Refining an antibody Fv against a LuxR-type helix-turn-helix protein

The starting design was an antibody Fv that sat mainly through its VH loops on an HTH luxR-type domain-containing protein from Actinomycetes, possibly a single domain of it. All structures and binding changes here were predicted by computation, not observed. Numbering is sequential along each chain.

Target: MPGLTPRESEVLGLLAEGASNAGIAAALVISERTVDAHLRSVFTKLDLRPDGAGNRRVQAARIWLSTGR

Starting design: VH: EVQLVESGGGLVQPGGSLRLSCAASGFTFSNYSMNWVRQAPGKGLEWVANIFTNPTTTYYVDSVRGRFTISRDNAKNSLYLQMNSLRAEDTAVYYCARVYVNYNDDTGFAFDYWGQGTLVTVSS VL: DIQMTQSPSTLSASVGDRVTITCRASQSISDYLAWYQQKPRKAPKLLIYKASNLLSGVPSRFSGSGSGTEFTLTISSLQPDDFATYYCQQSDNWPLTFGGGTKVEIK

The predicted pose of the binder on its target:
Amino acid sequence: MPGLTPRESEVLGLLAEGASNAGIAAALVISERTVDAHLRSVFTKLDLRPDGAGNRRVQAARIWLSTGR
Amino acid sequence: EVQLVESGGGLVQPGGSLRLSCAASGFTFSNYSMNWVRQAPGKGLEWVANIFTNPTTTYYVDSVRGRFTISRDNAKNSLYLQMNSLRAEDTAVYYCARVYVNYNDDTGFAFDYWGQGTLVTVSS
Amino acid sequence: DIQMTQSPSTLSASVGDRVTITCRASQSISDYLAWYQQKPRKAPKLLIYKASNLLSGVPSRFSGSGSGTEFTLTISSLQPDDFATYYCQQSDNWPLTFGGGTKVEIK
């Protein structure tokens, strides 16, 4: 997963398992604000546009699962 | 009183195997990503492997990929490193390390607690 | 892989001296840098995370600065407890990598 930080990789892995932002925050014991910041960075790094090209969460999960880690 | 205690180190011949364990206490183990970091005698620190809170997601330094397996058992508060096909260059003190978390801030992937290490010596 | 280069390798100093250690990354790591202190035969101890954030319980004489490719750890007035080896570590990308270390010795 080129360009993702270890934290971003951690957050994306949980998203790919179907966790909500609140679920990710609870699992990692961090605020939802911090989760949101990581996800925005992930979407930018994966070149996923908001609201224009479909559900960014689904697309990010697909990329994660297809690359393996 | 966070504690991490490594065990399982020892002397082994090249090509051999060892399994390292790290017993965790004083914190909710399942909430933390865990790592192995090694230090060859007289040398610097080298990151070896990471396992996220999801135990199926793992990362390795290239020199150990395919030979070492990091795993965890959250019910036993334990982290493991299975080391196969050991080489002389794997000789090091192996530390168990916890990734620091701050609720309100991105802390990166820094390691706030370390065990005291277990020595692995790979020698003919 | 991101190469982390520390300088100097060894530094001789006296109690009370201001000490500065430099860490340089082979590519930008933003502020994803940590500093550790390690004494002989002991595990490393985290001092600073995200370049400049002092971990709770670490003396205020330690400070960190920098972003991008160049980072410094400063000890404003060296104390006897500070003679140790210091390592930087980046966490901007996999694999995680450490600098080669800086040994701070008594003059």
């Amino acid at each position: 997963m080129p360009g993702l930080t270890p934290r971003e990789s951690e957050v994306l892995g949980l998203l790919a398992e179907g966790a909500s932002n609140a679920g990710i925050a609870a699992a990692l014991v961090i605020s939802e604000r911090t989760v949101d910041a990581h996800l925005r960075s992930v979407f930018t790094k994966l070149d996923l546009r908001p609201d224009g090209a479909g559900n960014r969460r689904v697309q990010a999960a697909r990329i994660w699962l297809s690359t393996g880690r | 009183e966070v504690q991490l205690v490594e065990s399982g180190g020892g002397l082994v011949q090249p090509g051999g195997s060892l399994r390292l364990s790290c017993a965790a206490s004083g914190f909710t183990f399942s909430n933390y990503s865990m790592n192995w970091v090694r230090q060859a005698p007289g040398k610097g620190l080298e990151w070896v492997a990471n396992i996220f809170t999801n135990p199926t997601t793992t990362y390795y330094v290239d020199s150990v990929r395919g030979r070492f397996t990091i795993s965890r058992d959250n019910a036993k508060n334990s982290l493991y490193l299975q080391m196969n096909s050991l080489r002389a260059e794997d000789t090091a003190v192996y530390y168990c390390a916890r990734v620091y978390v701050n609720y309100n801030d991105d802390t990166g992937f820094a390691f706030d607690y370390w065990g005291q290490g277990t020595l692995v010596t790979v020698s003919s | 892989d991101i190469q982390m280069t520390q300088s100097p390798s060894t530094l001789s100093a006296s109690v009370g001296d201001r000490v500065t250690i430099t860490c340089r990354a082979s590519q930008s790591i933003s502020d994803y840098l940590a500093w550790y202190q390690q004494k002989p035969r002991k595990a490393p101890k985290l001092l600073i995370y995200k370049a400049s954030n002092l971990l709770s319980g670490v003396p205020s004489r330690f400070s960190g600065s920098g972003s991008g490719t160049e980072f410094t750890l400063t000890i404003s007035s060296l104390q006897p407890d500070d003679f140790a080896t210091y390592y930087c570590q980046q966490s901007d990308n996999w694999p995680l990598t450490f600098g080669g270390g800086t040994k701070v010795e008594i003059k």

In CDR-H1 and CDR-H2, VH Ser33 hydrogen-bonded to target Glu10, and VH Phe52 lay against that residue and Ser9. CDR-H3 covered target Pro6, Arg7, His38 and the loop from Val29 to Ser31, while VL Tyr32 and Trp94 met target Thr5 and Pro6. Each step made replacements in the best design so far, the baseline.

Step 1 combined VH F52Q and V99T, and the variant was predicted to bind more weakly than the baseline. Phe52 had offered target Ser9 and Glu10 a flat ring, while Val99 only grazed Arg7. Both replacements added polarity, but the variant could not be placed reliably, leaving its contacts unknown.

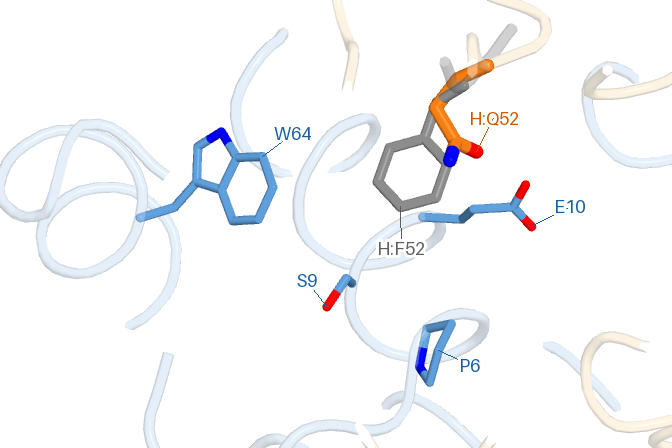
VH F52Q near target Pro6, Ser9, Glu10 and Trp64, with the old side chain gray, the new orange and target residues blue. Each close-up shows one of several predicted models, with close polar atoms joined by dashes; a bond that most other predictions lack is treated as absent in the text.

Step 2 paired VH F52R with T56Y. Of the two designs, the baseline was the better predicted binder by far. A flexible, charged chain replaced the ring, and a bulky tyrosine replaced a threonine that had brushed target Glu17 and Arg69. No dependable pose emerged to show which mattered.

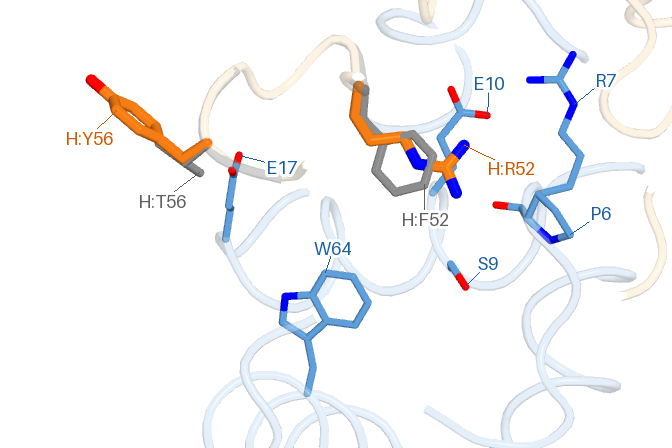
VH F52R and T56Y laid onto the earlier pose, near target Ser9, Glu10, Glu17 and Trp64.

Following VH N31M and D105H in step 3, the Fv was expected to bind about as tightly as before. Met31 rested on target Val29 as asparagine had, and His105 remained marginal to Thr34, although VH Asn54 stopped packing against target Glu17. The baseline was kept.

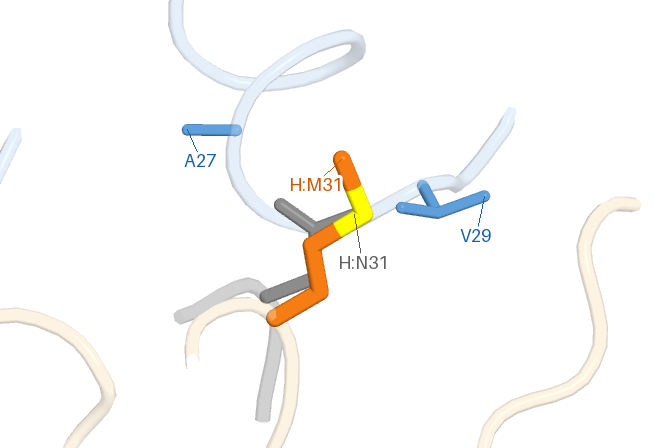
VH N31M beside target Ala27 and Val29.

Step 4, VH Y100H with VL L96G, gave much weaker predicted binding. Tyr100 had bonded to target Arg7 through its backbone, and Leu96 had only skimmed Pro6. The variant's placement was uncertain, but these side chains may have supported the binding loops from within.

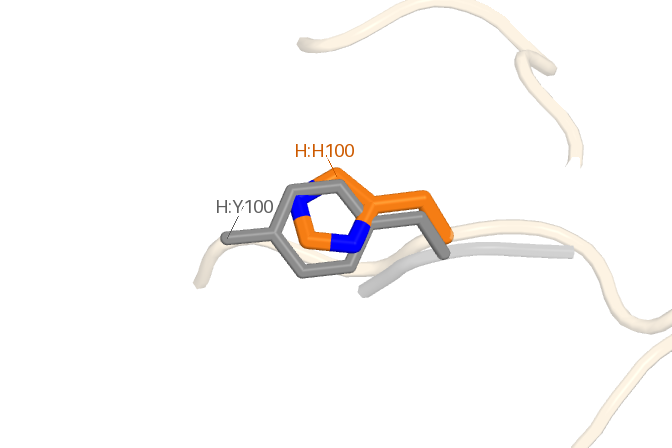
VH Y100H laid onto the earlier pose, with no target residue close enough to draw.

Step 5 introduced VH S33Y and F52N, and the prediction strongly favored the baseline. Both original residues had contacted target Glu10. Tyrosine may have crowded the space where serine made its hydrogen bond, and asparagine offered less packing surface than phenylalanine, though no reliable pose confirmed either idea.

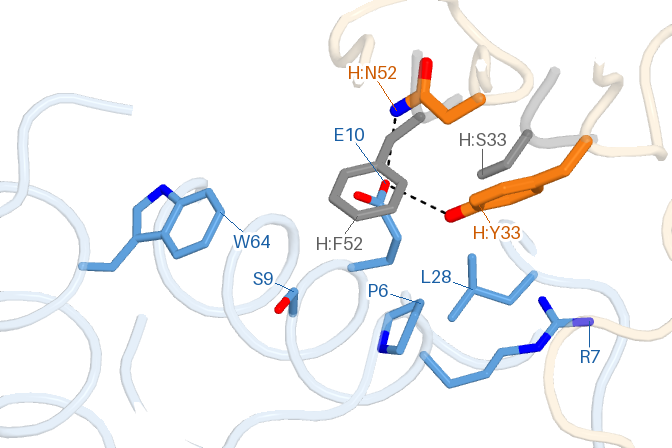
VH S33Y and F52N near target Arg7, Ser9, Glu10 and Leu28.

After VH Y103F and N104D in step 6, the Fv was predicted to bind more tightly. Phe103 kept the packing on target Val29, Ile30 and Ser31 and the backbone-to-backbone hydrogen bond with Ser31, so these needed no hydroxyl. Asn104 had grazed target Ser31 and Thr34, whereas the negatively charged Asp104 formed a salt bridge with Arg33. That bridge plausibly helped, and the pair entered the baseline together.

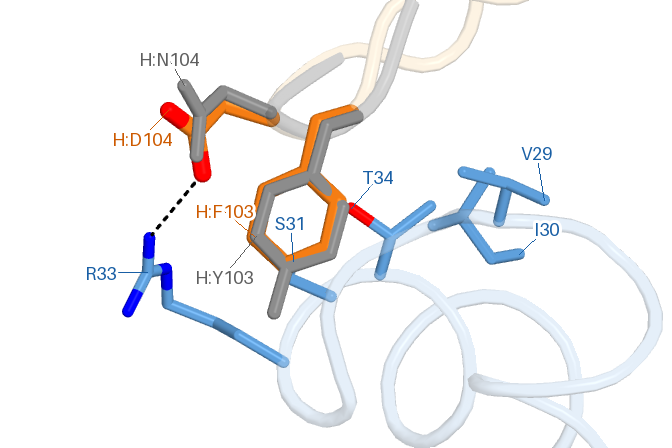
VH Y103F and N104D beside target Val29, Ile30, Ser31 and Arg33.

Step 7 combined VH F103L with VL D92G, and modelled binding fell sharply. Leucine lacked the broad ring that had covered the target's Val29 loop, and glycine may have loosened CDR-L3, where Asp92 had skirted target Leu4 to Pro6. The new contacts could not be established.

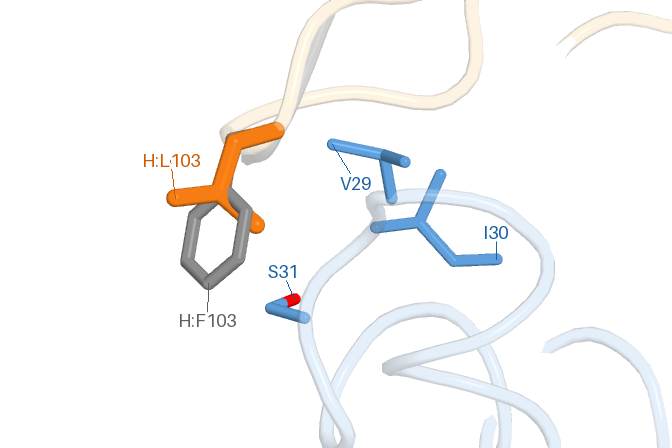
VH F103L beside target Val29, Ile30 and Ser31.

Step 8 paired VH F52L with D106N, leaving the baseline much the better predicted binder. Leucine kept position 52 hydrophobic but not aromatic, and asparagine removed a charge that had rested against target His38. With no trustworthy pose, neither could be singled out.

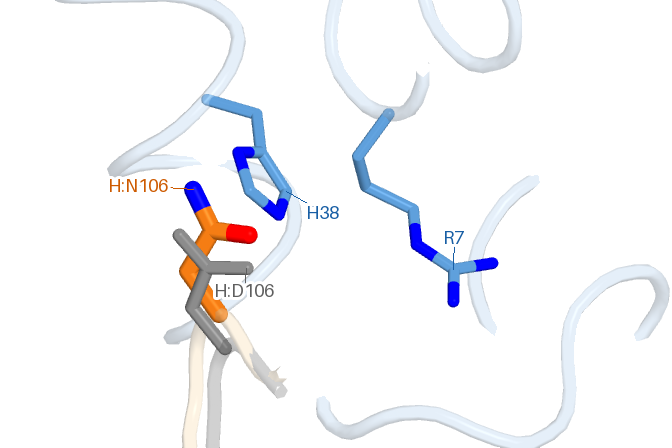
VH D106N laid onto the earlier pose, near target Arg7 and His38.

Following VH V101W and D104Y in step 9, the Fv was expected to bind far less tightly. Val101 had lightly touched target Arg7 and Leu28 to Ile30, perhaps leaving too little room for tryptophan, and tyrosine could not supply Asp104's salt bridge to target Arg33. The pose was again unresolved.

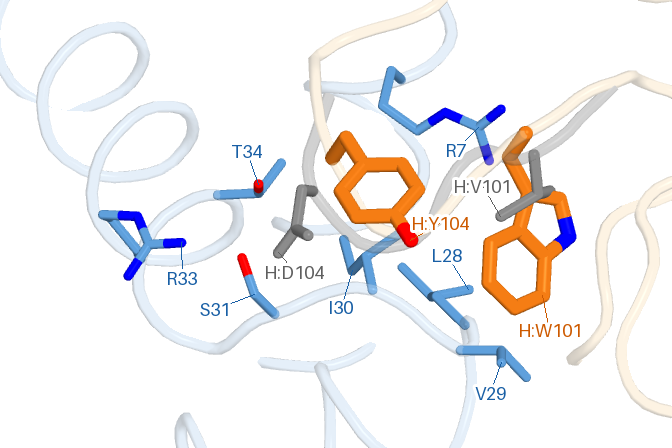
VH V101W and D104Y laid onto the earlier pose, near target Arg7, Val29, Ile30 and Arg33.

Step 10, VH F109Y with VL N93R, gave stronger predicted binding. Tyr109 preserved the ring's packing on target Pro6 and Arg7 and added a hydrogen bond to Glu10, whose carboxylate suits a hydroxyl donor. Arg93 stayed peripheral like the asparagine before it, and VL Trp94 lost a hydrogen bond to target Ser9. The new bond was the likelier benefit, and both replacements were carried forward.

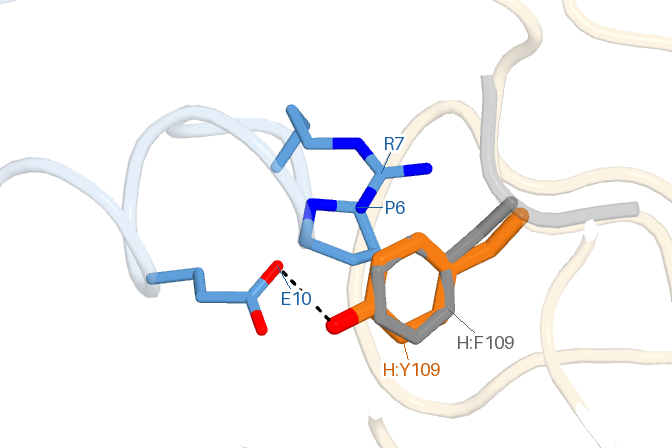
VH F109Y beside target Pro6, Arg7 and Glu10.

Step 11 tried VH T56N and VL R93V, and the prediction favored neither design. Position 56 gave up a faint contact with target Glu17, while Val93 brushed target Leu4 and Pro6 as arginine had. Both sites seemed to contribute little, and the baseline stood.

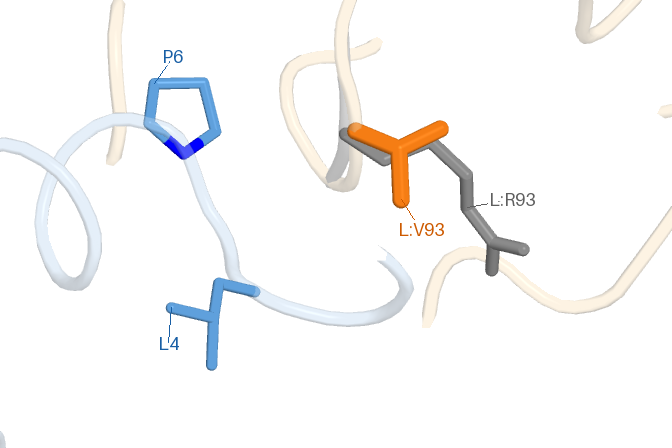
VL R93V beside target Leu4 and Pro6.

With VH N54T and VL W94F in step 12, the Fv was predicted to bind more tightly. Thr54 gave up asparagine's hydrogen bond to target Glu17 and only grazed that residue and Leu14, but neighboring VH Thr53 gained a backbone hydrogen bond to target Glu10. The smaller Phe94 still lay against target Pro6. CDR-H2 may have settled more favorably, and the pair joined the baseline.

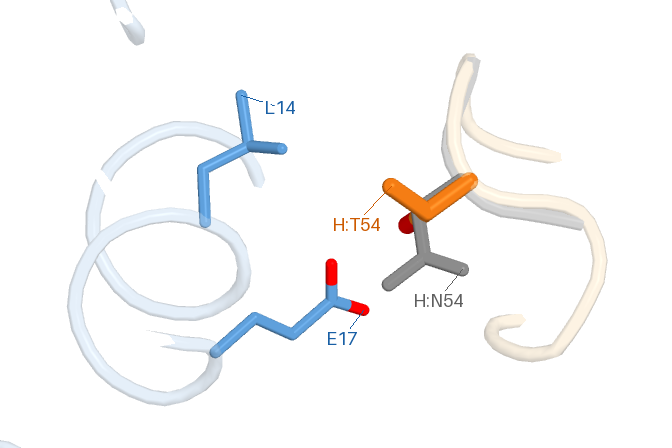
VH N54T beside target Leu14 and Glu17.

Step 13 combined VH F52L and F103S, and predicted binding was much weaker. Leu52 still met target Ser9 and Glu10. Ser103 kept the backbone bond to target Ser31 but packed only on Ile30. VH Val101 picked up packing on target Val29, while Thr53 lost its bond to Glu10. Backbone pairing and smaller side chains apparently could not substitute for the two rings.

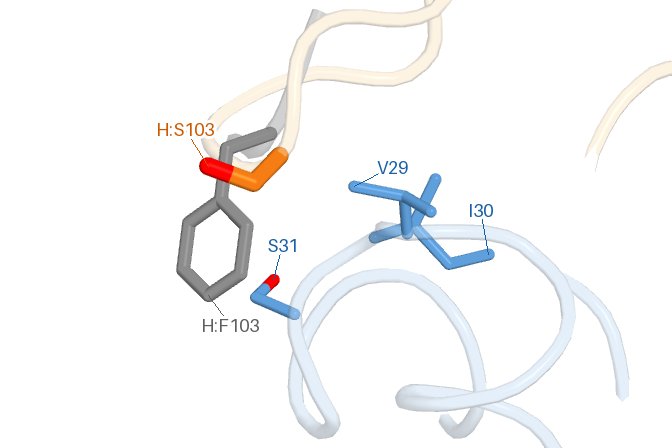
VH F103S beside target Val29, Ile30 and Ser31.

Step 14 paired VH Y109I with VL Y32S, and the baseline was by far the better computed binder. Ile109 kept target Pro6 but lost the Arg7 packing and Glu10 bond, and the short Ser32 no longer held target Thr5. VH Thr53 also lost its Glu10 bond. New contacts from VH Val101 to target Val29 and from the VH Gly108 backbone to target Arg7 evidently did not compensate.

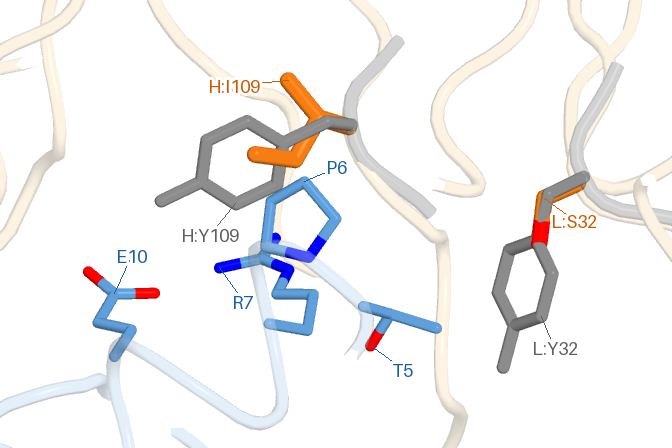
VH Y109I and VL Y32S near target Thr5, Pro6, Arg7 and Glu10.

Following VH Y59G and VL F94W in step 15, the Fv was expected to bind far less tightly. Glycine removed Tyr59's hydrogen bond to target Arg69, while the restored Trp94 still packed on Pro6. VH Thr53 and Tyr109 both lost bonds to target Glu10, suggesting a disturbance beyond the replaced sites.

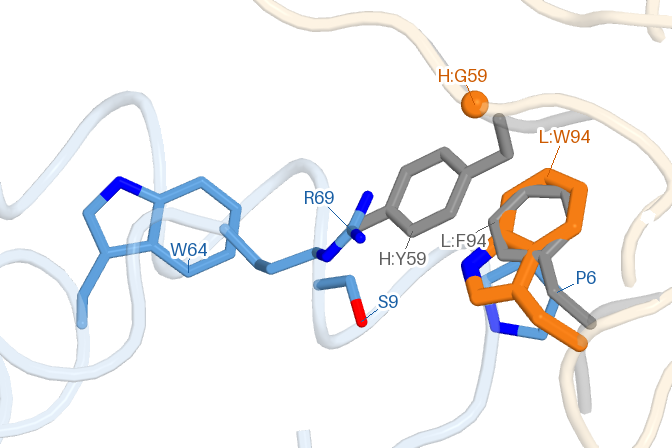
VL F94W and VH Y59G near target Pro6, Ser9, Trp64 and Arg69.

Step 16, VH F103L with Y109G, gave much weaker modelled binding and no credible pose. It removed the CDR-H3 ring covering target Val29 to Ser31 and the one serving Pro6, Arg7 and Glu10, presumably undermining both patches.

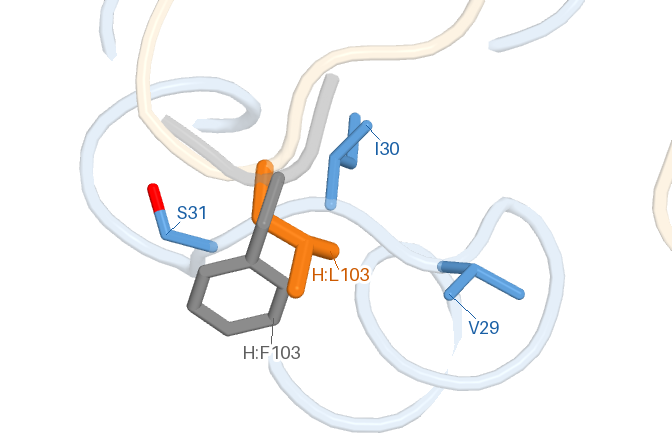
VH F103L beside target Val29, Ile30 and Ser31.

Step 17 combined VH F52K and VL R93V, and the prediction heavily favored the baseline. The variant could not be placed with any certainty. Since Val93 had been tolerated in step 11, the likelier cause was exchanging Phe52's ring for a flexible lysine, despite the opposite charge of nearby target Glu10.

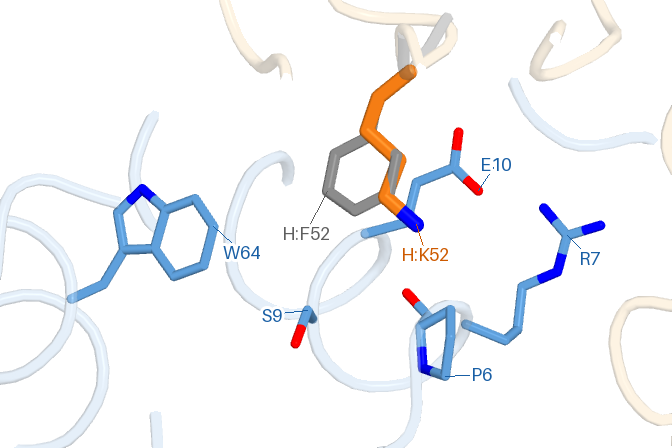
VH F52K laid onto the earlier pose, near target Ser9, Glu10 and Trp64.

The best design was therefore that of step 12, carrying VH N54T, Y103F, N104D and F109Y with VL N93R and W94F. It was predicted to bind far better than the start, with moderate confidence in the interface.

Final design: VH: EVQLVESGGGLVQPGGSLRLSCAASGFTFSNYSMNWVRQAPGKGLEWVANIFTTPTTTYYVDSVRGRFTISRDNAKNSLYLQMNSLRAEDTAVYYCARVYVNFDDDTGYAFDYWGQGTLVTVSS VL: DIQMTQSPSTLSASVGDRVTITCRASQSISDYLAWYQQKPRKAPKLLIYKASNLLSGVPSRFSGSGSGTEFTLTISSLQPDDFATYYCQQSDRFPLTFGGGTKVEIK

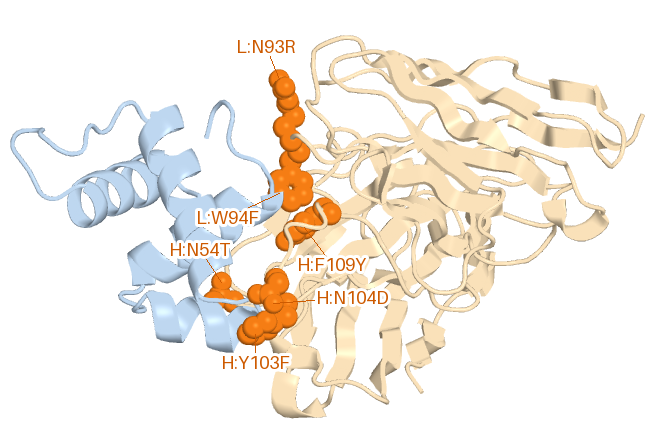
The final complex, with the target pale blue, the binder pale orange and side chains differing from the start as orange spheres.

For this target, the predictions favored three aromatic VH anchors: Phe52 against target Ser9 and Glu10, Phe103 across the Val29 to Ser31 loop, and Tyr109 on Pro6 and Arg7. They also favored hydrogen bonds around target Glu10, supplied by VH Ser33, Thr53 and Tyr109. VH Tyr59 at target Arg69, VH Asp106 at His38, VL Tyr32 at Thr5 and VL Phe94 at Pro6 supported this core. VH Asp104 accompanied a gain, although its salt bridge was not among the final modelled contacts.

Because replacements came in pairs, these individual roles remained inferences. The predictions disfavored nonaromatic side chains at the anchors, bulk at VH 33 or 101, and glycine substitutions in the binding loops, while VH 31 and 105 and VL 93 appeared to leave room for variation.